Editing an antibody Fv against a VapC family toxin

The binder covers a mixed surface on a VapC family toxin from a type II toxin-antitoxin system of Acidocella sp., where hydrophobic helix residues lie among arginines, acidic side chains and loops. Every structure and binding effect described here comes from computation rather than measurement.

Target sequence: MVLLDTPSLLWWINRDNKLSPRALGAIEAERPGGEIIVSTLSAYQIARWVHEGRLELSMSPADWFARLQAAPEITLAPIDAPLALQAAPLPLAHAAARLLIAQARRLNCPLITQNPALAGAGLAKIIW

Starting Fv: VH: QVQLQQSRAELARPGASVKMSCKASGYTFKKQLIQWVKQRPGQALEWIGYIIIQPGVPKNNQKFKDKATLTADKSSSTAYMQLSSLTSDDSAVYYCARRERRTSYWGQGTTLTVSS VL: DIVLTQSPAILSVTPGDSVSLSCRASQSYGSSIHWYQQRSHESPRLLITYTTKLQSGIPSRFSGNGSGTDFTLNINSVETEDFGMYFCQQTLIFETTFGGGTKLEIK

Predicted starting complex, target first:
Amino acid sequence: MVLLDTPSLLWWINRDNKLSPRALGAIEAERPGGEIIVSTLSAYQIARWVHEGRLELSMSPADWFARLQAAPEITLAPIDAPLALQAAPLPLAHAAARLLIAQARRLNCPLITQNPALAGAGLAKIIW
Amino acid sequence: QVQLQQSRAELARPGASVKMSCKASGYTFKKQLIQWVKQRPGQALEWIGYIIIQPGVPKNNQKFKDKATLTADKSSSTAYMQLSSLTSDDSAVYYCARRERRTSYWGQGTTLTVSS
Amino acid sequence: DIVLTQSPAILSVTPGDSVSLSCRASQSYGSSIHWYQQRSHESPRLLITYTTKLQSGIPSRFSGNGSGTDFTLNINSVETEDFGMYFCQQTLIFETTFGGGTKLEIK
């Protein structure tokens, strides 16, 4: 089981070489079991980045995410009130980072991220 | 248990259009990705594209963008493919398929014959 | 675009022979290579998923291996029902591609 942050998800889907070989290997190892976890936070972030003009997709964010959800390898992890409460006290600057770390901890799985603030924090297992 | 039932063989004239179907049964059809594949006699499998039954979002292989139109009916759990401006090169068996985590399900195929 | 090249195009063998069928990808991107058998006038039948995972009901004489860009389907002691076409497939999340096929024929 692995949890992807939003940049890692986008790089994986687009076959972008910014995704490290170690991260790619960890993600691909989970395909047979269907345990590539994507947070519903990523739906918000993708839609927001497209709205801001910082991300271009070949389709609407809604259609893009519908395709992702249809894949048998992908499992969505929702954000609920207990998770939000667990995330709030985490010593990280950004709400998105707090929620994602809390989600990795609840799932007891590694987080795939290049973000140095998360890699250095020691709050969850990081793969990069 | 997933089953994909495809419509019967079609005979058509050049320049016509045909619409074939792929009905899914044995599970909830929502959030399902149905792929379409072409195979001419003695030749390789060619991926045409897919459709997600709900909300009815298609993607075509660029090669087939002007040839194949993919649609779906959520209420009947049925995917459709319409082929337009038929030529003899469109004579083939057409399969629908669904990939799962550890397996895939294939329809029995629909044979299209385009003859003058 | 990933192109899958299968070789040989035709492989003539006697029942009881052991054979290997090659599938080469134009780019290395994971190990999501799947193998299908297709007998005359039938739908493709899935044999192997994710390079090595044998499907339920498939005889153990079939096996798969490979990494990077080079993938192989092995058939130990070919039986008469094994003659037909063999295709490799690579699946990505939003797209898929097939190899050109290898015909396994008697003699």

Binder residues carry H: for the heavy chain or L: for the light chain, and target residues have no prefix. Numbering runs sequentially along each chain. Each variant is built on, and compared with, the parent: the best design so far.

1. With H:L33->F in CDR-H1 and L:L92->V in CDR-L3, the modelled interaction gets weaker. The new side chains still touch A70 and R15, respectively. Elsewhere, H:V57 loses D63 while H:R102 gains a hydrogen bond to the P32 backbone, so the contacts offer no clear explanation. The starting design remains the parent.

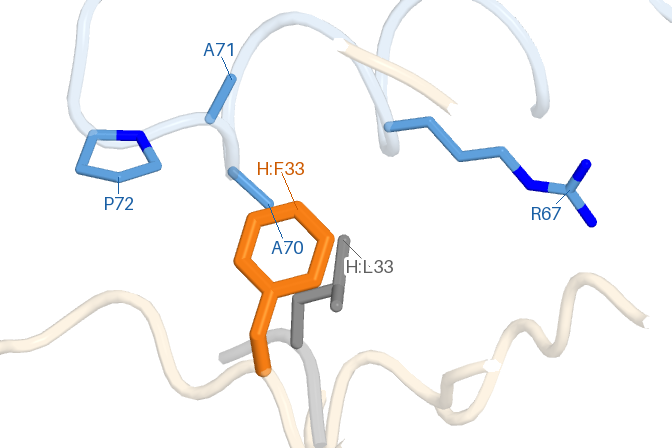
H:L33->F beside R67 and A70 to P72, with the old side chain gray, the new one orange and target residues blue. Each close-up shows one of several predicted models, with close polar atoms joined by dashes; the description keeps to bonds found in a majority of the models.

2. H:P55->T in CDR-H2 and L:S31->R in CDR-L1 are predicted to be tolerated. The threonine gives up proline's contact with A66, and the arginine only grazes E28, as serine did. New CDR-H3 contacts with P32 may offset the losses at A66 and, through H:V57, D63. The parent stays.

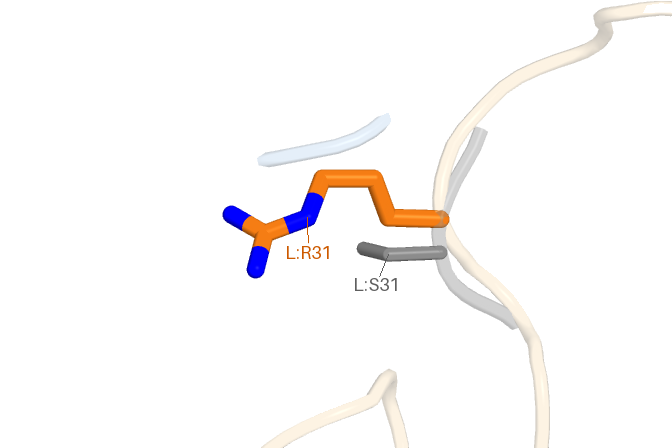
L:S31->R, with no target residue near enough to draw.

3. Pairing H:R101->K in CDR-H3 with L:S32->A in CDR-L1 leaves the modelled interaction about the same. Lysine still touches P72 but loses G33, G34 and the hydrogen bond to the P72 backbone. Alanine cannot make serine's hydrogen bond to R31. Both bonds seem dispensable, but the edits are not kept.

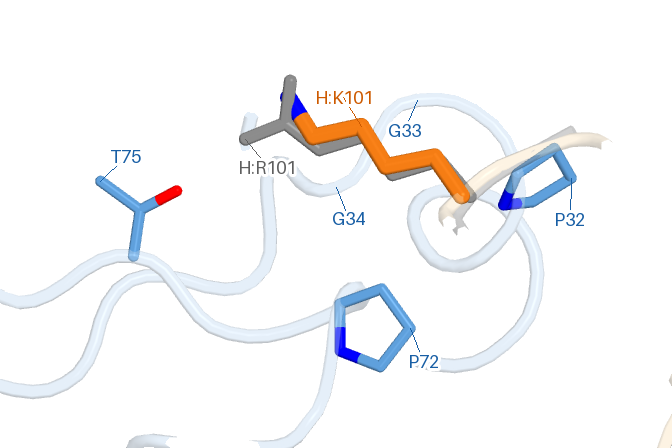
H:R101->K near P32 to G34, P72 and T75.

4. H:K31->P, H:R101->K, L:Y29->F and L:T91->S together are predicted to be neutral. Proline settles against A70, and neighbouring H:K30 gains hydrogen bonds to the Q69 and A71 backbone. Lysine retains only G33, while serine preserves the backbone bond to R31. Phenylalanine, lacking a hydroxyl, loses the bond to the W12 backbone and its close packing. Gains and losses may cancel, and the parent stands.

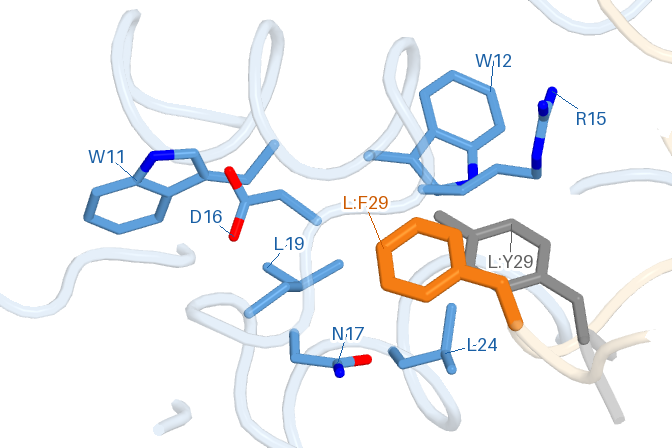
L:Y29->F near W11, W12, R15 and L24.

5. With H:P55->T, H:V57->T, H:R101->K and L:S32->A, the modelled interaction gets stronger. H:T57 keeps valine's branched shape and its contact with D63, but adds a hydroxyl that hydrogen-bonds to this acidic residue. H:K59 also leaves the like-charged R67. The other three edits shed contacts, much as in the neutral variants 2 and 3, so H:T57 is a plausible contributor, though it is never tested alone. This variant becomes the parent.

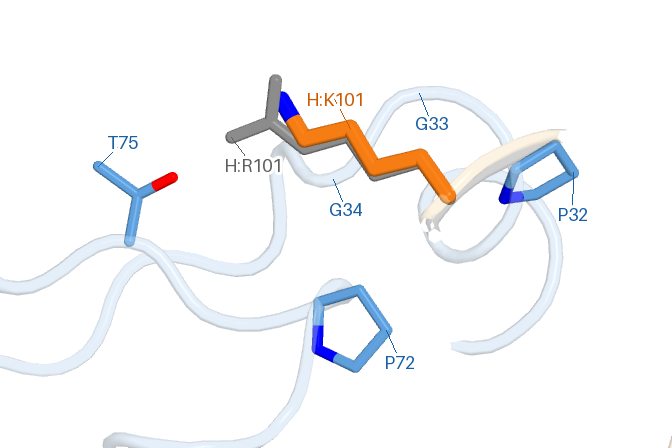
H:R101->K alongside G33, G34 and P72.

6. The combination H:E100->F, L:Y29->D, L:Y50->M and L:F94->W is predicted to be severely damaging. No reliable binding pose emerges, so only the parent's contacts can guide us. There, L:Y29 bonds to the W12 backbone, L:Y50 to E73, and L:F94 nestles among I13, M59, W64, R67 and L68. Altering all three may remove too much support. The variant is dropped.

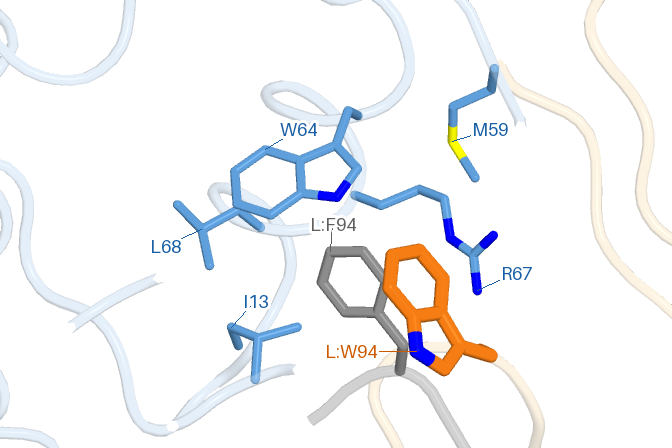
L:F94->W with I13, M59, W64, R67 and L68.

7. L:Y50->G in CDR-L2 and L:L92->Y make the modelled interaction much weaker, and the binder's placement is again uncertain. Glycine removes a ring that rested on R31 and P32 and hydrogen-bonded to E73, while tyrosine adds bulk where leucine met R15. Either could be responsible, and neither is kept.

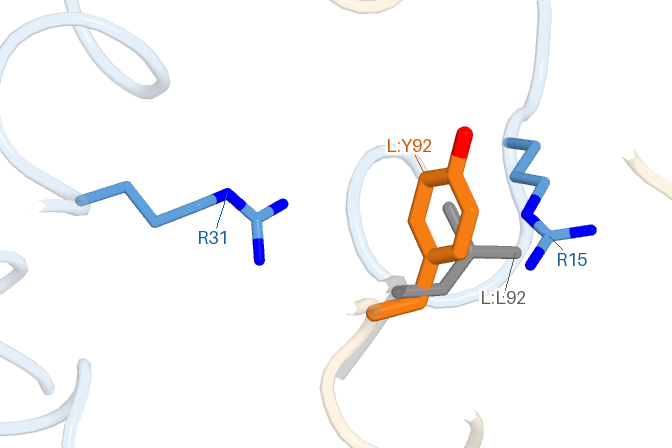
L:L92->Y near R15 and R31.

8. H:K59->R with L:F94->W is predicted to be damaging. Arginine brings positive charge near R67, where lysine had no lasting contact. Tryptophan, although larger than phenylalanine, loses M59 and W64, and H:L33 and H:Y50 both lose R67. Repulsion and a poorer ring fit are both plausible causes. Variant 5 remains the parent.

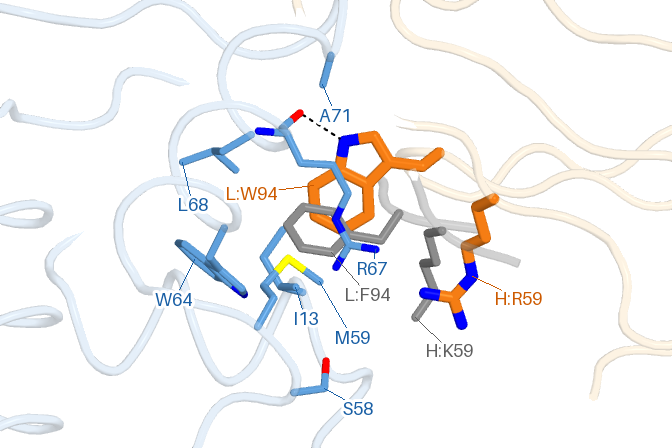
L:F94->W and H:K59->R around I13, M59, W64, R67 and L68.

9. H:K31->P with H:R99->E in CDR-H3 is predicted to be advantageous. Proline lies against Q69 and A70, which lysine only brushed, and H:K30 gains a hydrogen bond to the Q69 backbone. Glutamate sacrifices the salt bridge with E73 but removes a positive charge from beside R31 and R67. Closer packing and reduced repulsion may both help. Both edits pass into the new parent.

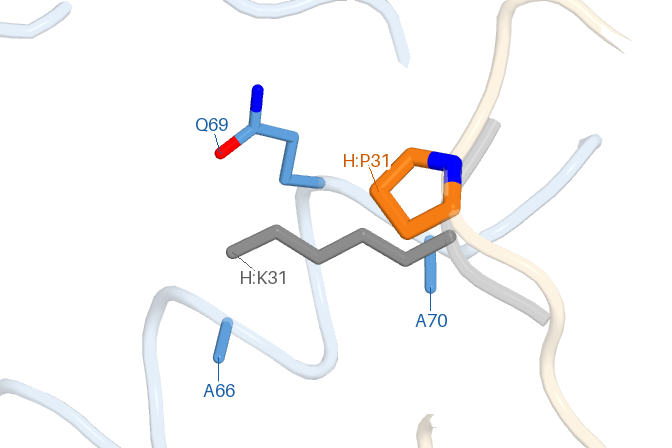
H:K31->P beside A66, Q69 and A70.

10. Given H:P31->L, L:G30->P, L:L92->S and L:I93->R, the modelled interaction gets far weaker. Leucine still reaches A70, serine still touches R15, and proline barely meets the target. The largest contact change is at L:I93, which touched W12, I13, R67 and I74, whereas arginine meets only N14. A charged side chain probably suits that largely hydrophobic patch poorly. The parent is retained.

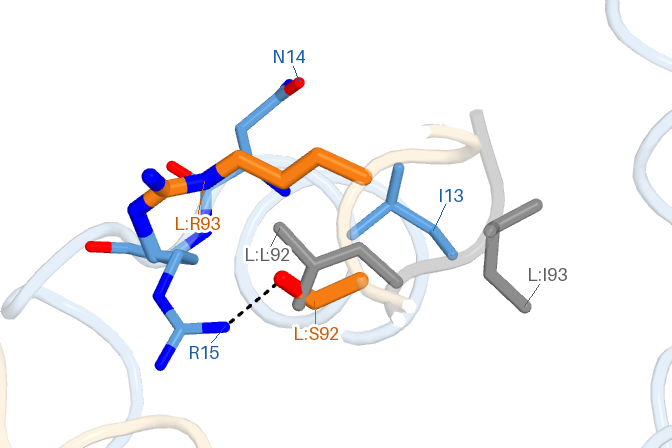
L:I93->R and L:L92->S near I13, N14 and R15, with the old binder overlaid on the new pose.

11. L:S31->R and L:T91->S bring no appreciable change in predicted binding. Arginine now forms a salt bridge with E28 and a hydrogen bond to the W12 backbone, but it also approaches the like-charged R31, which may cancel the benefit. Serine keeps threonine's backbone bond to R31. Neither edit is carried forward.

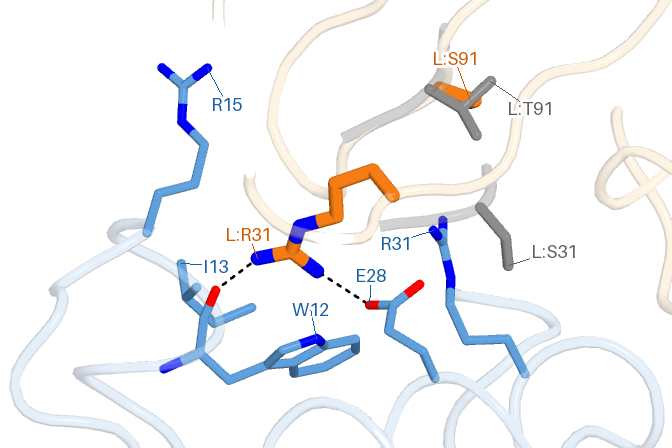
L:S31->R and L:T91->S near W12, E28 and R31, with the old binder overlaid on the new pose.

12. L:Y29->F with L:F94->N is predicted to be highly damaging. L:F29 actually adds contacts with W12 and L24. Small, polar asparagine, however, only skims I13 and R67 and loses M59, W64 and L68. Since L:F29 also appears in neutral variant 4, losing the ring at L:F94 is the likelier cause. The parent holds.

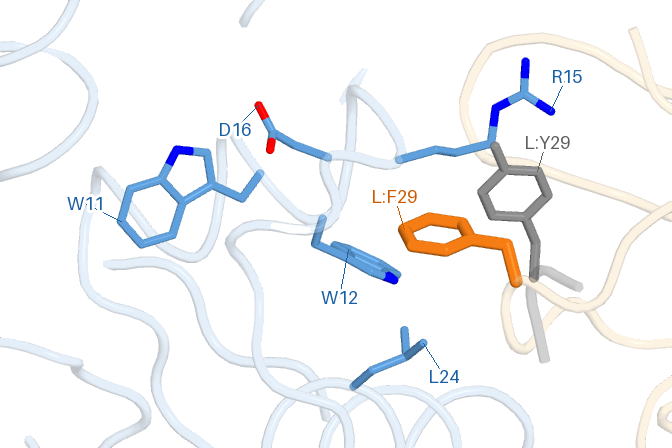
L:Y29->F among W11, W12, R15, D16 and L24.

13. The modelled interaction weakens with H:K101->R, L:Y29->Q, L:S31->V and L:F94->Y. Arginine touches G33 and G34, glutamine gains hydrogen bonds to the R15 and D16 backbone, and valine makes no lasting contact. Tyrosine abandons phenylalanine's pocket for A70, A71 and P72, bonding to the A70 backbone. The new polar contacts apparently fail to replace the lost packing, and the edits are set aside.

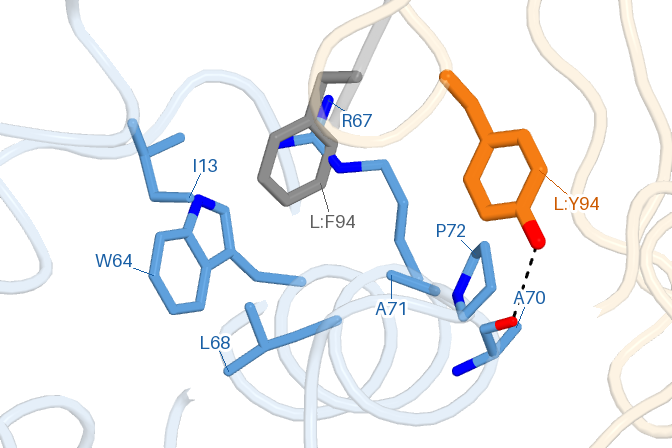
L:F94->Y with I13, W64, L68 and A70 to P72.

14. H:T55->I, H:E100->A, L:I93->Y and L:F94->Y are predicted to be very damaging as a set. The complex has no dependable pose. In the parent, the two heavy-chain positions hardly touch the target, whereas L:I93 and L:F94 contact it extensively, so suspicion falls on the larger, more polar tyrosines. The parent is unchanged.

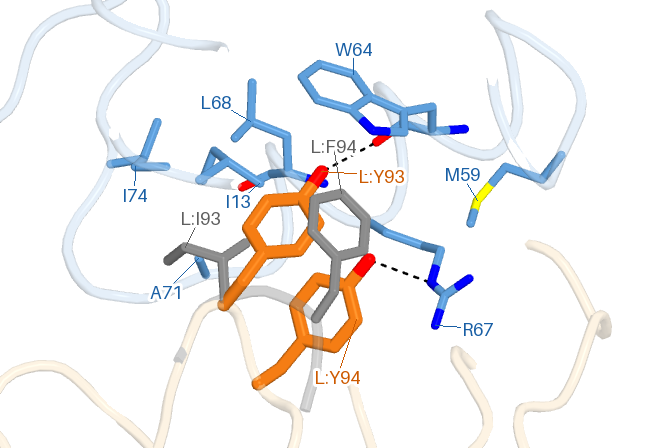
L:I93->Y and L:F94->Y near I13, M59, W64, L68 and I74.

15. After H:L33->G and L:T91->N, the modelled interaction is much weaker. Glycine gives up leucine's packing against R67 and A70, while asparagine keeps the backbone bond to R31. L:I93 also loses R67, and H:K59 moves back beside that positive charge. Disruption around R67 may explain the decline. Both edits are discarded.

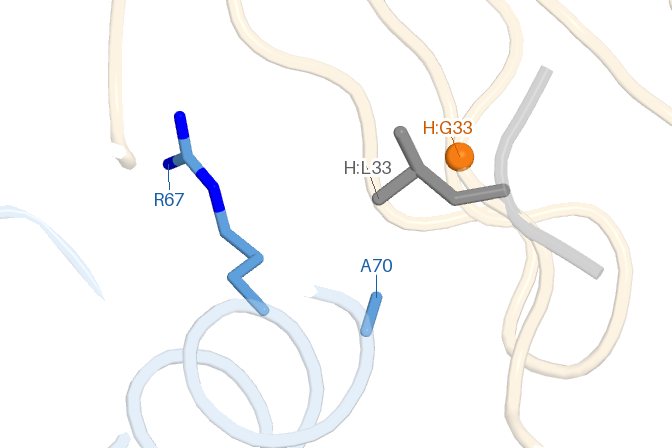
H:L33->G beside R67 and A70.

16. For H:P31->T, H:Y50->Q, H:E100->G and L:I93->T, the predicted effect is strongly damaging. H:T31 loses Q69, and H:K30 loses three hydrogen bonds to the target backbone. Glutamine trades packing on R67 for a hydrogen bond, and glycine remains peripheral. L:T93 touches I13 and L68 but loses W12, R67 and I74. These losses probably add up, and the parent stays.

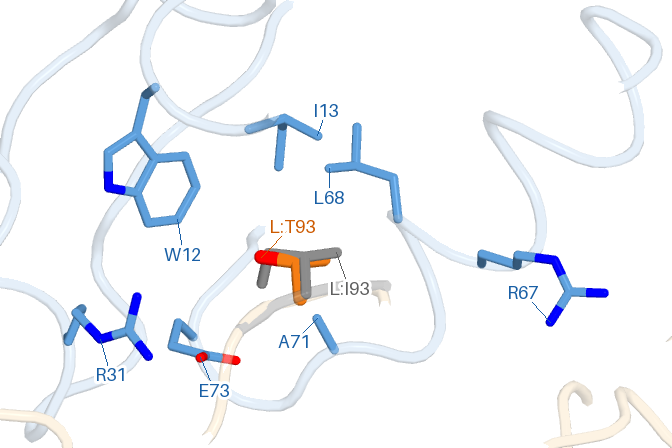
L:I93->T near W12, I13, R67 and L68.

The best design overall is variant 9, predicted to bind far more strongly than the start, with a confidently modelled interface. It carries H:K31->P, H:P55->T, H:V57->T, H:R99->E, H:R101->K and L:S32->A.

Final Fv: VH: QVQLQQSRAELARPGASVKMSCKASGYTFKPQLIQWVKQRPGQALEWIGYIIIQTGTPKNNQKFKDKATLTADKSSSTAYMQLSSLTSDDSAVYYCAREEKRTSYWGQGTTLTVSS VL: DIVLTQSPAILSVTPGDSVSLSCRASQSYGSAIHWYQQRSHESPRLLITYTTKLQSGIPSRFSGNGSGTDFTLNINSVETEDFGMYFCQQTLIFETTFGGGTKLEIK

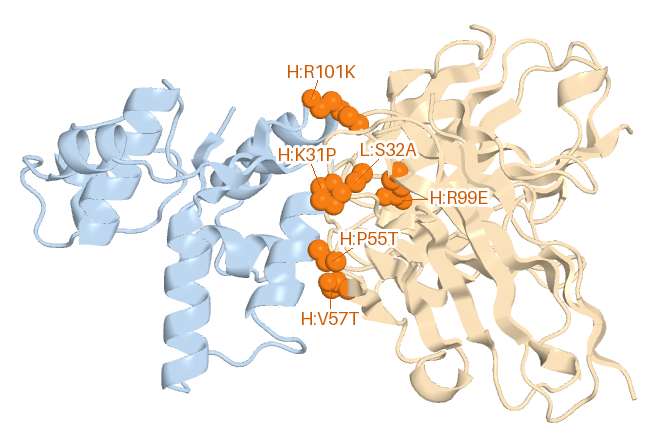
The final complex, with the target pale blue, the binder pale orange and side chains that differ from the start shown as orange spheres.

Because edits always come in groups, preferences at single positions are inferences. The predictions favor a well-fitted hydrophobic pair in CDR-L3: phenylalanine at L:94 against I13, M59, W64, R67 and L68, and isoleucine at L:93 against W12, I13, R67 and I74. Every variant replacing either has weaker predicted binding.

Around this core, they favor leucine at H:33 and tyrosine at H:50 on R67, tyrosine at L:50 on R31 and P32, and leucine at L:92 on R15. They also favor a small hydroxyl side chain at H:57 for D63, and proline at H:31 on Q69 and A70, beside the H:K30 bonds to the target backbone. The models argue against crowding R31 and R67 with positive charge, stripping packing side chains to glycine, or trading hydrophobic fit for extra hydrogen bonds.